# An Antibody Fv Against the Heme-Binding Face of a Fungal Cytochrome b5 Domain

A phenylalanine set among acidic residues on a helix was the most distinctive feature of this site. It belonged to the target, a fungal cytochrome b5 heme-binding domain-containing protein. Lysines and a methionine on a second helix lay nearby, so the surface offered negative charge, positive charge and grease close together.

Target: MGKTFSAAEVNKHKSAESAWTIVDGGVYDVTEFLEDHPGGKKILLNSCGKDSSDSFWKFHSKKILTKTAAKMLIGSVEGQAKL

Starting antibody Fv: VH: EVQLQQSGAELVRPGASVKLSCTASGFSITYEFMHWVKQRPEQGLEWIGRIYPESGITRYAPKFQDKATITADTSSNTAYLQLSSLTSEDTAVYYCTRLIPTPGRAFDYWGQGTTLTVSS VL: DIQMTQTTSSLSASLGDRVTISCRASQDISSFLNWYQQKPDGTVKLLIYYTNSLQSGVPSRFSGSGSGTDYSLTISNLEQEDIATYFCQQSYTTPTTFGGGTKLEIK

In silico complex, binder last:
């Protein structure tokens, strides 16, 4: 729960077998959510392995981050102060 | 404190159906991936499937697709496992569990298990 | 499906011993390997997730290691409460699968 990951480690997780994304310094494991994502599996998967903060906030409210995404939060990225 | 309380032991006849329940306390199941696992002494632990209650979407292991139906009722904070056309192969302990938000996709809390005995 | 093999089904050791339980996957699972303890009463609890991350509340005498297809759980300074069956689980692909378990007894 308090783990820190490098951006390189996050970059390894961009496939249907393991999919992580970064939003505002938080690292989210969205692998199990790929099939349930309302915007589609491909859209979510294309945001993985990298920082997707800008794309996230274009389409999602703060409630999405605090409710749905919070259950997928696995740690923070190195060099980020938040989350 | 987080708990998953499962329904009591069942003794049923072949050919019947049964519905097992798993009620959560200490958290809401709405945004949690709720899973079911079967355990037999000779076969070990077998994953049955899971539900994401907010969407209602389920996924099943192939061997359970025609055997199991997983549902959830968010108002009662309860997940269900229904097993149909019961045979002696369905005699097992059934666990409900939830997915922890970890890099390993592990199961952090397990119910106490429900023993199902299918006997003529 | 990925098969998980725990070749040792039963293990006997003395209090204070260091024991290692092995788990092998039929293909590379990229460290998506978790360990569970099942007590004799049927209670199941998570010990280690993602190969070597210790779950909150689990004693530090438990540790995990491995990569690729070969993984292990180590219990140092064995205690009476460690009498249980230990299962590995791969969570790399659906369906998630478990090893057959290793029953640990204290002699």
């Amino acid at each position: 729960m308090g783990k820190t990951f490098s951006a390189a480690e996050v970059n390894k997780h961009k496939s249907a077998e393991s999919a992580w994304t970064i939003v505002d310094g938080g690292v989210y494991d969205v692998t199990e959510f790929l099939e349930d994502h309302p915007g589609g599996k491909k859209i979510l998967l294309n945001s993985c392995g990298k920082d997707s903060s800008d794309s996230f906030w274009k389409f999602h409210s703060k409630k999405i981050l605090t409710k749905t995404a919070a259950k997928m939060l696995i740690g923070s990225v190195e060099g980020q102060a938040k989350l | 404190e987080v708990q998953l309380q499962q329904s009591g032991a069942e003794l049923v006849r072949p050919g019947a159906s049964v519905k097992l329940s798993c009620t959560a306390s200490g958290f809401s199941i709405t945004y949690e991936f709720m899973h079911w696992v079967k355990q037999r002494p000779e076969q070990g632990l077998e994953w049955i499937g899971r539900i994401y209650p907010e969407s209602g979407i389920t996924r099943y292991a192939p061997k359970f697709q025609d055997k199991a139906t997983i549902t959830a009722d968010t108002s009662s904070n309860t997940a269900y496992l229904q097993l149909s056309s019961l045979t002696s192969e369905d005699t097992a302990v059934y666990y409900c569990t939830r997915l922890i938000p970890t890099p390993g996709r592990a199961f952090d809390y397990w119910g106490q298990g429900t023993t199902l005995t299918v006997s003529s | 499906d990925i098969q998980m093999t725990q070749t040792t089904s039963s293990l006997s050791a003395s209090l204070g011993d260091r024991v290692t339980i092995s788990c092998r996957a039929s293909q590379d699972i990229s460290s998506f390997l978790n360990w569970y303890q099942q007590k004799p009463d049927g209670t199941v609890k998570l010990l280690i997730y993602y190969t070597n991350s210790l779950q909150s509340g689990v004693p530090s005498r438990f540790s995990g290691s491995g990569s690729g297809t070969d993984y292990s759980l180590t219990i140092s300074n064995l205690e009476q409460e460690d009498i249980a069956t230990y299962f590995c689980q791969q969570s790399y692909t659906t369906p998630t699968t478990f090893g057959g378990g290793t029953k640990l007894e204290i002699k």

Binder residues carry the prefix H: or L: for heavy or light chain and are numbered sequentially along each chain; residues without a prefix are the target's. All structures and effects here were computed from interface models, and none was measured in an experiment. The starting pose was too uncertain to assign contacts.

## CDR-H2 centre and CDR-H1

The first design carried H:Arg50Leu + L:Thr93Gly, in CDR-H2 and CDR-L3. Neither original residue had a dependable modelled contact. The pair was predicted to leave the binder a weaker binder, and the starting design stayed the reference. The new pose was equally uncertain, so contacts could not explain the loss.

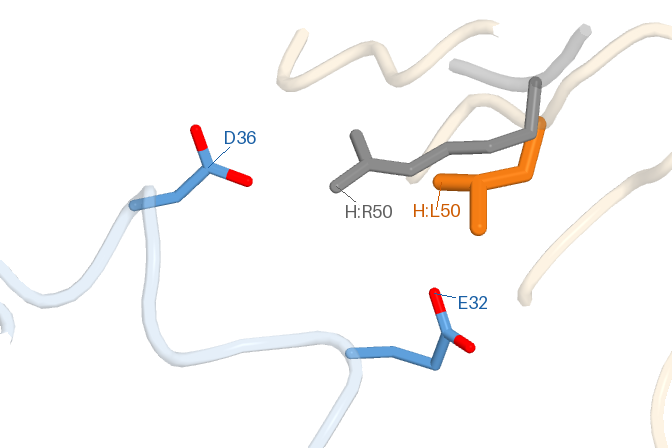
H:Arg50Leu in close-up, old side chain gray, new one orange, and target residues Glu32 and Asp36 blue. Only one of the repeated predictions is pictured each time, with dashes for its possible hydrogen bonds; the description keeps to bonds found in a majority of the models.

Next came H:Glu32Asp + L:Phe32Gly, in CDR-H1 and CDR-L1, again with no reliable earlier contacts. The pair was predicted to be favorable for binding and became the new reference. H:Asp32 now formed a salt bridge with Lys71, while L:Gly32 had no lasting contact. Opposite charges probably helped at H:32, though the two mutations were not separated.

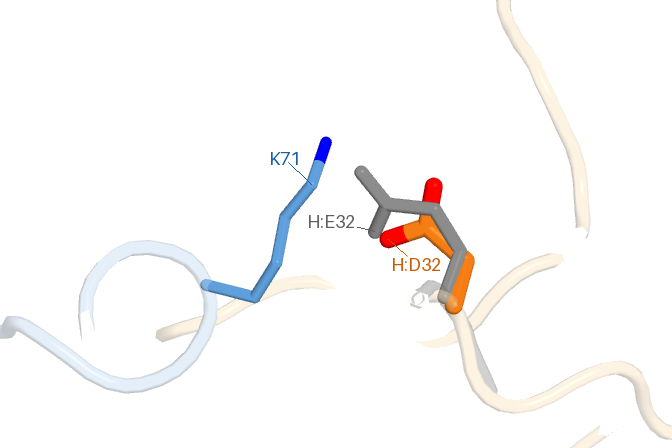
H:Glu32Asp in close-up, with target residue Lys71.

## CDR-H3 tip and the aromatic of CDR-H1

H:Thr102Pro + L:Gln55Ala altered CDR-H3 and CDR-L2. H:Thr102 had only grazed Asp29 and Ile74, and L:Gln55 had no stable partner. Carrying both, the binder was expected to attach far less firmly, so the reference was unchanged. The model lost its defined pose, a drop larger than those faint contacts explain.

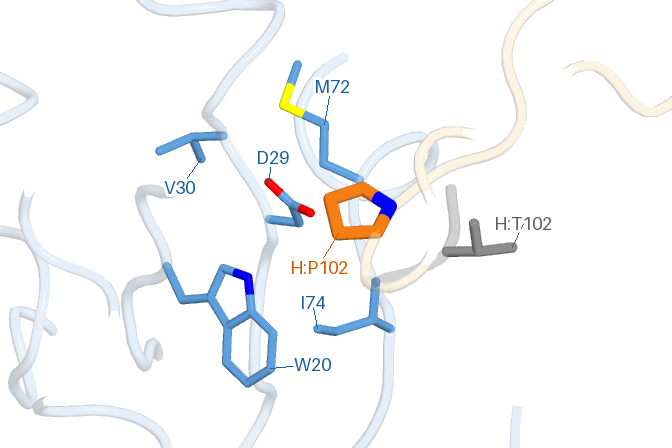
H:Thr102Pro laid onto the earlier design's pose, with target residues Trp20, Asp29, Val30, Met72 and Ile74.

H:Phe33Leu + L:Tyr92Asp followed. H:Phe33, in CDR-H1, had lain against Glu32 and Phe33 of the target, while L:Tyr92, in CDR-L3, made slight contact with Glu17. Together the mutations made predicted binding far weaker, and the reference stood. No dependable pose remained. Loss of the aromatic ring and a new negative charge near Glu17 may each have contributed.

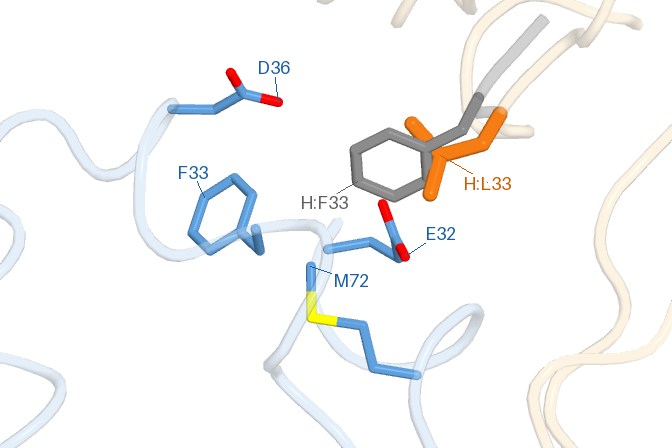
H:Phe33Leu in close-up, with target residues Glu32, Phe33, Asp36 and Met72.

## CDR-H3 beside Met72, and the light-chain edge

H:Pro101Ile was tested alone. H:Pro101, in CDR-H3, had rested against Lys71 and Met72. With the mutation, predicted binding came out stronger than for the reference, which it replaced. H:Ile101 now contacted Asp29 and Met72. Its larger hydrophobic side chain probably suited the methionine, and the gain came despite lost contacts elsewhere: H:Tyr31 with Lys71, H:Arg50 with Glu32, and H:Pro103 with Trp20.

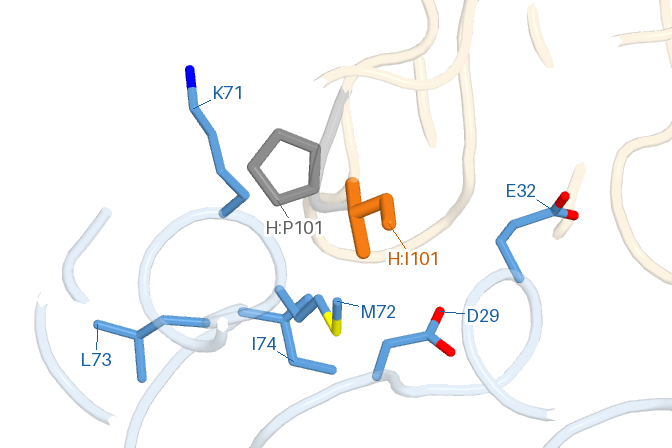
H:Pro101Ile in close-up, with target residues Asp29, Glu32, Lys71, Met72, Leu73 and Ile74.

L:Gln55Ala was then tried by itself. L:Gln55, in CDR-L2, had no lasting target contact. The mutation was predicted to leave an equally good binder, and the reference was kept. L:Ala55 had no lasting contact either, which fits a position outside the working interface.

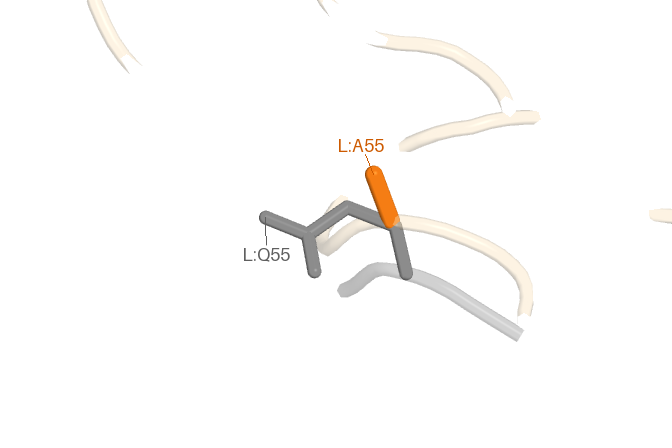
L:Gln55Ala in close-up, with no target residue near enough to be drawn.

H:Leu99Phe + L:Tyr92Arg came next. H:Leu99, in CDR-H3, had covered part of Glu32, and L:Tyr92 made marginal contact with Glu17. The pair was predicted to be unfavorable for binding and was not adopted. Both replacements kept those partners. H:Tyr31 gained contact with Lys71, and the H:Thr102 side chain hydrogen-bonded to the backbone of Leu73, but H:Pro103 lost Lys3 and Ile74 and H:Arg105 lost its packing against Thr31. The bulkier phenylalanine may have disturbed its CDR-H3 neighbors.

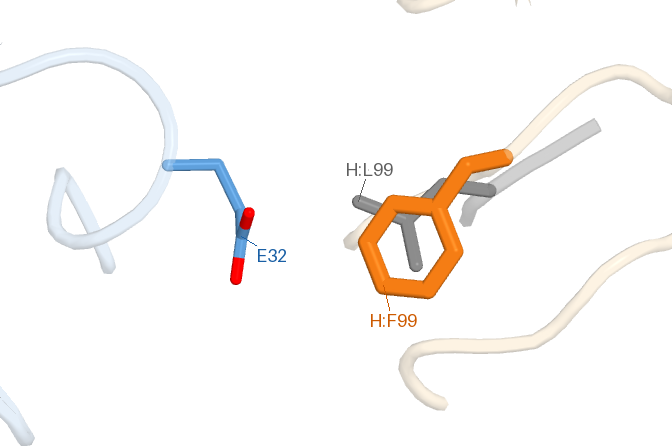
H:Leu99Phe in close-up, with target residue Glu32.

## CDR-H2 against the acidic helix

H:Tyr52Pro + L:Tyr50Ile removed two tyrosines. H:Tyr52, in CDR-H2, had nestled against Phe33 and Asp36; L:Tyr50, in CDR-L2, had lain on Lys3. Carrying the pair, the binder was predicted to attach far less firmly, and the reference held. The pose was no longer reliable. Losing the aromatic surface facing Phe33 was a plausible cause, but the light-chain mutation could also have contributed.

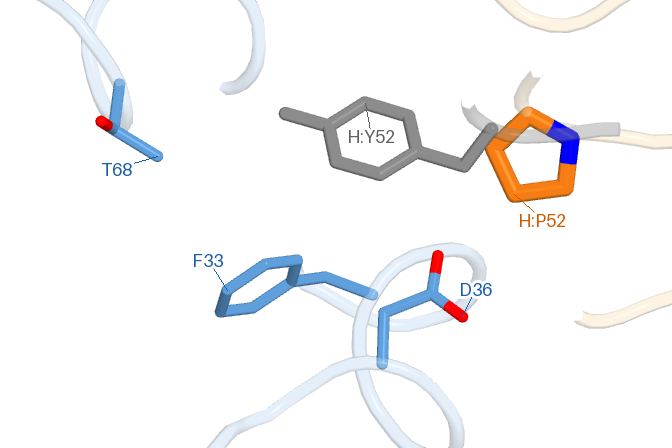
H:Tyr52Pro in close-up, with target residues Phe33, Asp36 and Thr68.

H:Tyr31His + H:Ile101Thr changed CDR-H1 and CDR-H3. H:Tyr31 had lightly contacted Lys67, Thr68 and Lys71, and H:Ile101 had covered Asp29 and Met72. The mutations made predicted binding weaker, so the reference remained. H:His31 sat against Lys71, while H:Thr101 contacted Lys71 and Met72 and its side chain hydrogen-bonded to the Lys71 backbone. H:Ser55 lost its packing against Asp36. Threonine's smaller, more polar side chain probably suited Met72 less well than isoleucine.

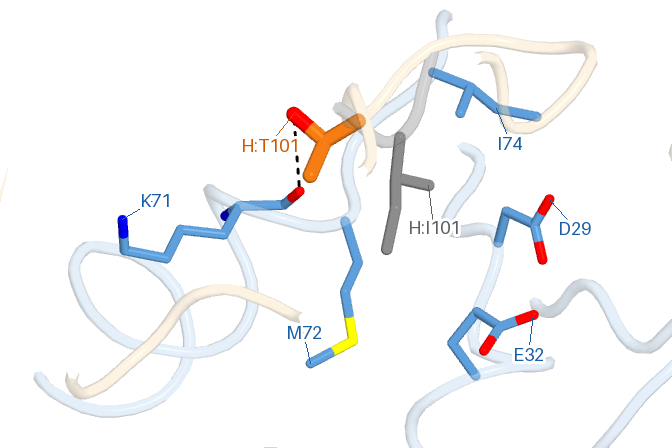
H:Ile101Thr in close-up, with target residues Asp29, Glu32, Lys71, Met72 and Ile74.

H:Arg50Asp + H:Arg59Ala removed two positive charges from CDR-H2. The H:Arg50 side chain had hydrogen-bonded to the Glu32 backbone and formed a salt bridge with Asp36; H:Arg59 had lain along Glu35. With both changes, predicted binding came out far weaker than for the reference, which was retained. The pose became undefined. A negative charge at H:50 would be expected to repel this acidic patch.

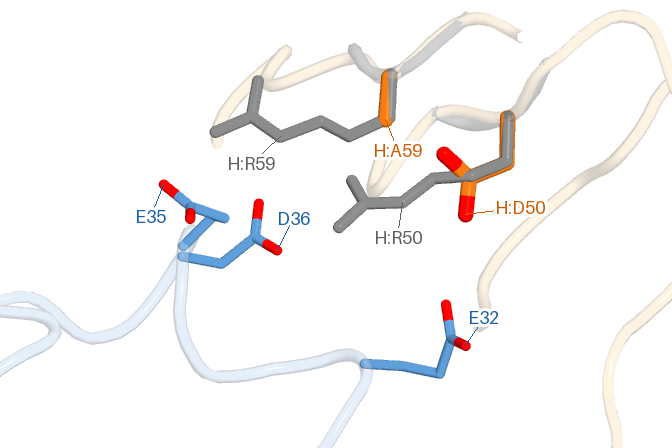
H:Arg50Asp and H:Arg59Ala laid onto the earlier design's pose, with target residues Glu32, Glu35 and Asp36.

## CDR-H3 tip and the light-chain loops

H:Ile100Asn + H:Thr102Pro + H:Pro103Leu rebuilt the CDR-H3 tip. H:Ile100 had no lasting contact, H:Thr102 only brushed Ile74, and H:Pro103 covered Lys3, Phe5 and Ile74. The trio was predicted to leave a stronger binder and became the reference. H:Pro102 now contacted Lys71 and Leu73, while H:Asn100 and H:Leu103 had no steady partners. The new proline contacts may have offset those lost at H:103, but no single mutation could be credited.

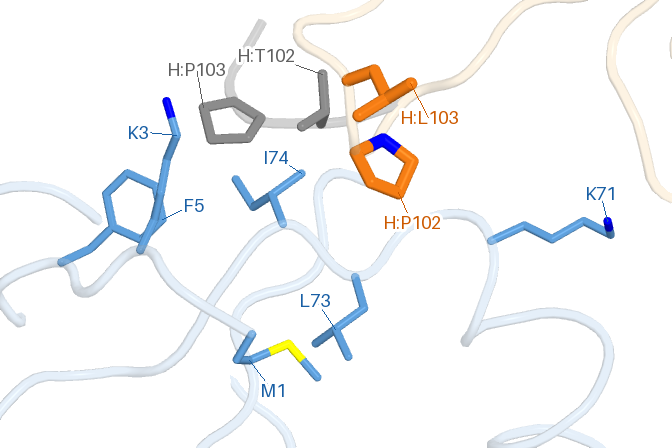
H:Thr102Pro and H:Pro103Leu in close-up, with target residues Met1, Lys3, Phe5, Lys71, Leu73 and Ile74.

L:Tyr50Gln + L:Pro95Leu altered CDR-L2 and CDR-L3. L:Tyr50 had only slight contact with Lys3, and L:Pro95 had none that lasted. The pair was predicted to be favorable for binding and was carried into the new reference. Neither new residue held a steady contact. L:Thr94 gained packing against Glu32 while H:Arg105 lost a salt bridge to it, an exchange that did not clearly explain the gain.

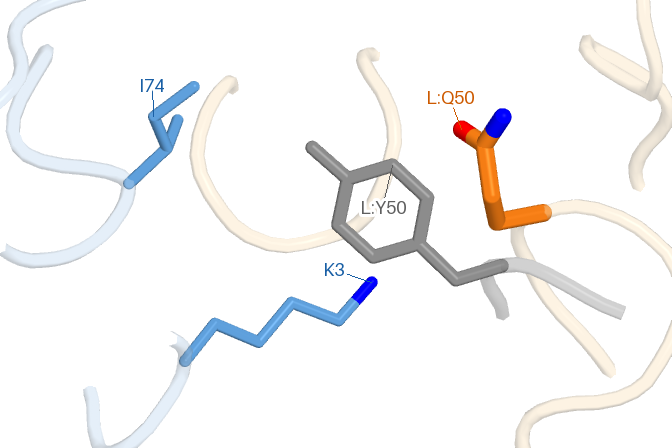
L:Tyr50Gln in close-up, with target residues Lys3 and Ile74.

## CDR-H3 core and the tyrosines of CDR-H1 and CDR-H2

H:Ser55Asn + H:Ile101Tyr + H:Arg105Ser struck three contact positions. H:Ser55 had hydrogen-bonded to Asp36, and H:Ile101 had covered Asp29, Glu32 and Met72. H:Arg105 had formed a salt bridge with Asp29, a hydrogen bond to Thr31, and packing against Thr31 and Glu32. Carrying all three, the binder was expected to attach far less firmly; the reference was unchanged. The pose lost definition, and removing the positive charge at H:105 was one likely contributor.

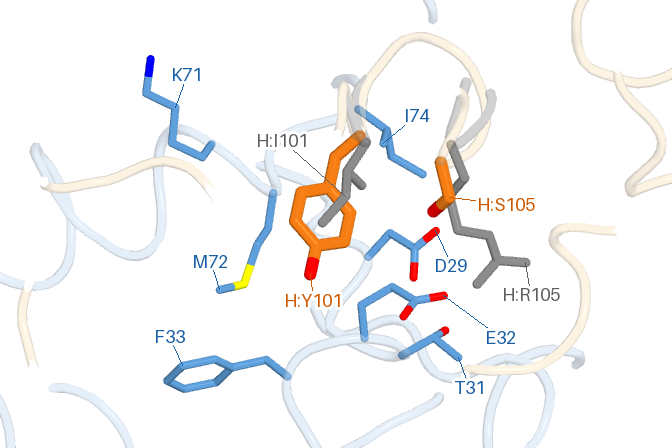
H:Ile101Tyr and H:Arg105Ser in close-up, with target residues Asp29, Thr31, Glu32, Phe33, Lys71, Met72 and Ile74.

H:Ile101Pro + H:Pro102Ser + L:Thr94Ile came next. H:Ile101 had contacted Asp29, Glu32 and Met72, H:Pro102 had lain on Lys71, and L:Thr94 on Glu32. Together they made predicted binding far weaker, and the reference stayed. H:Pro101 kept only Met72, H:Ser102 made a backbone-to-backbone hydrogen bond with Lys71, and L:Ile94 lightly met Thr31 and Glu32. H:Arg105 regained its salt bridge with Glu32, but this evidently did not compensate. Reduced side-chain contact at H:101 may have contributed.

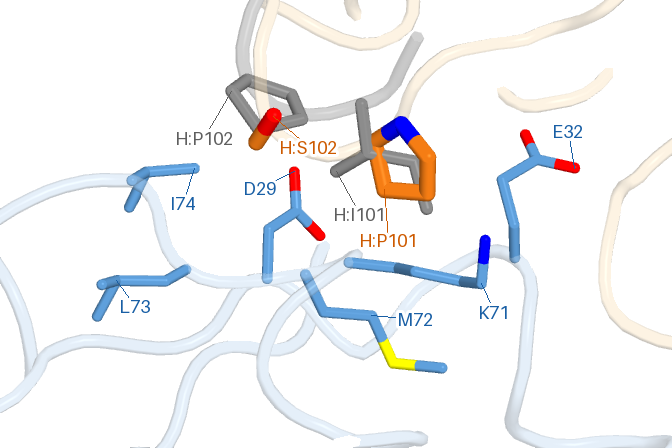
H:Ile101Pro and H:Pro102Ser in close-up, with target residues Asp29, Glu32, Lys71, Met72, Leu73 and Ile74.

H:Tyr31Trp + H:Tyr52Arg revisited CDR-H1 and CDR-H2. H:Tyr31 had rested on Lys67, and H:Tyr52 on Phe33 and Asp36. With these mutations, predicted binding came out weaker than for the reference, which was kept. Both new residues retained the old partners, H:Arg59 gained contact with Glu35, and H:Arg105 gained a salt bridge with Glu32. The contacts therefore did not explain the loss, though arginine lacks the aromatic ring tyrosine had offered Phe33.

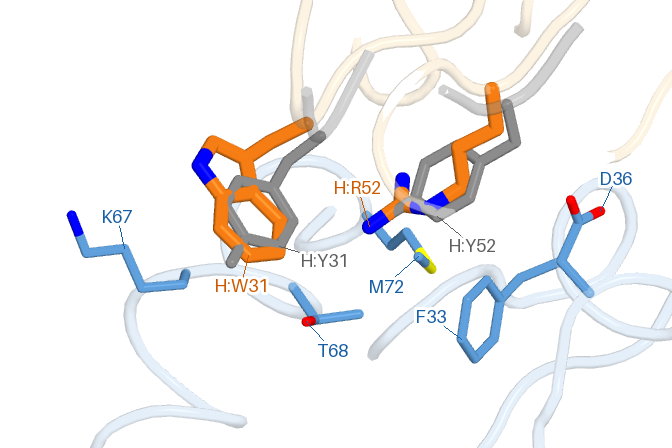
H:Tyr52Arg and H:Tyr31Trp in close-up, with target residues Phe33, Asp36, Lys67, Thr68 and Met72.

## The best design and what this target wants

The overall best was the design that added L:Tyr50Gln + L:Pro95Leu to the earlier accepted changes. It was predicted to bind far more strongly than the start, with moderate confidence in its pose.

Best antibody Fv: VH: EVQLQQSGAELVRPGASVKLSCTASGFSITYDFMHWVKQRPEQGLEWIGRIYPESGITRYAPKFQDKATITADTSSNTAYLQLSSLTSEDTAVYYCTRLNIPLGRAFDYWGQGTTLTVSS VL: DIQMTQTTSSLSASLGDRVTISCRASQDISSGLNWYQQKPDGTVKLLIYQTNSLQSGVPSRFSGSGSGTDYSLTISNLEQEDIATYFCQQSYTTLTTFGGGTKLEIK

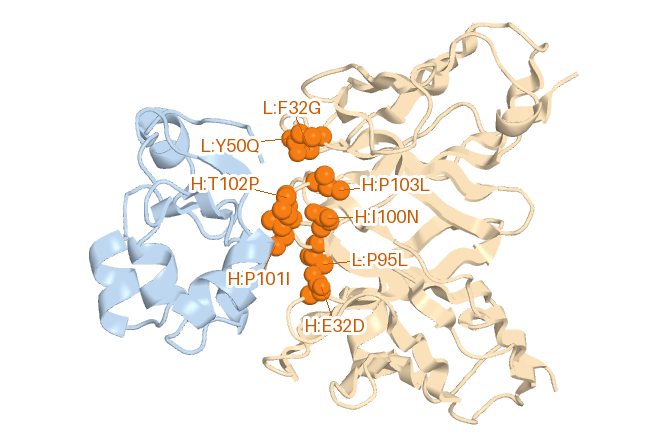
The whole final complex, target pale blue and binder pale orange, with side chains that differ from the start shown as orange spheres.

The predictions favored a mainly heavy-chain interface. Around Glu32, Glu35 and Asp36, they favored keeping the positive charges at H:50 and H:59; H:Arg105 similarly served Asp29. Near Phe33, aromatic H:Phe33 and H:Tyr52 were the safer choices, while H:Asp32 suited Lys71. Beside Met72, isoleucine at H:101 was favored: it improved on proline when tested alone, and threonine, tyrosine and proline later appeared only in weaker combinations. Proline at H:102 depended on context, losing in one combination and gaining in another. L:55 tolerated alanine. The main things to avoid were negative charge facing the acidic helix and loss of aromatic surface near Phe33, though most of these lessons rest on mutations tested together.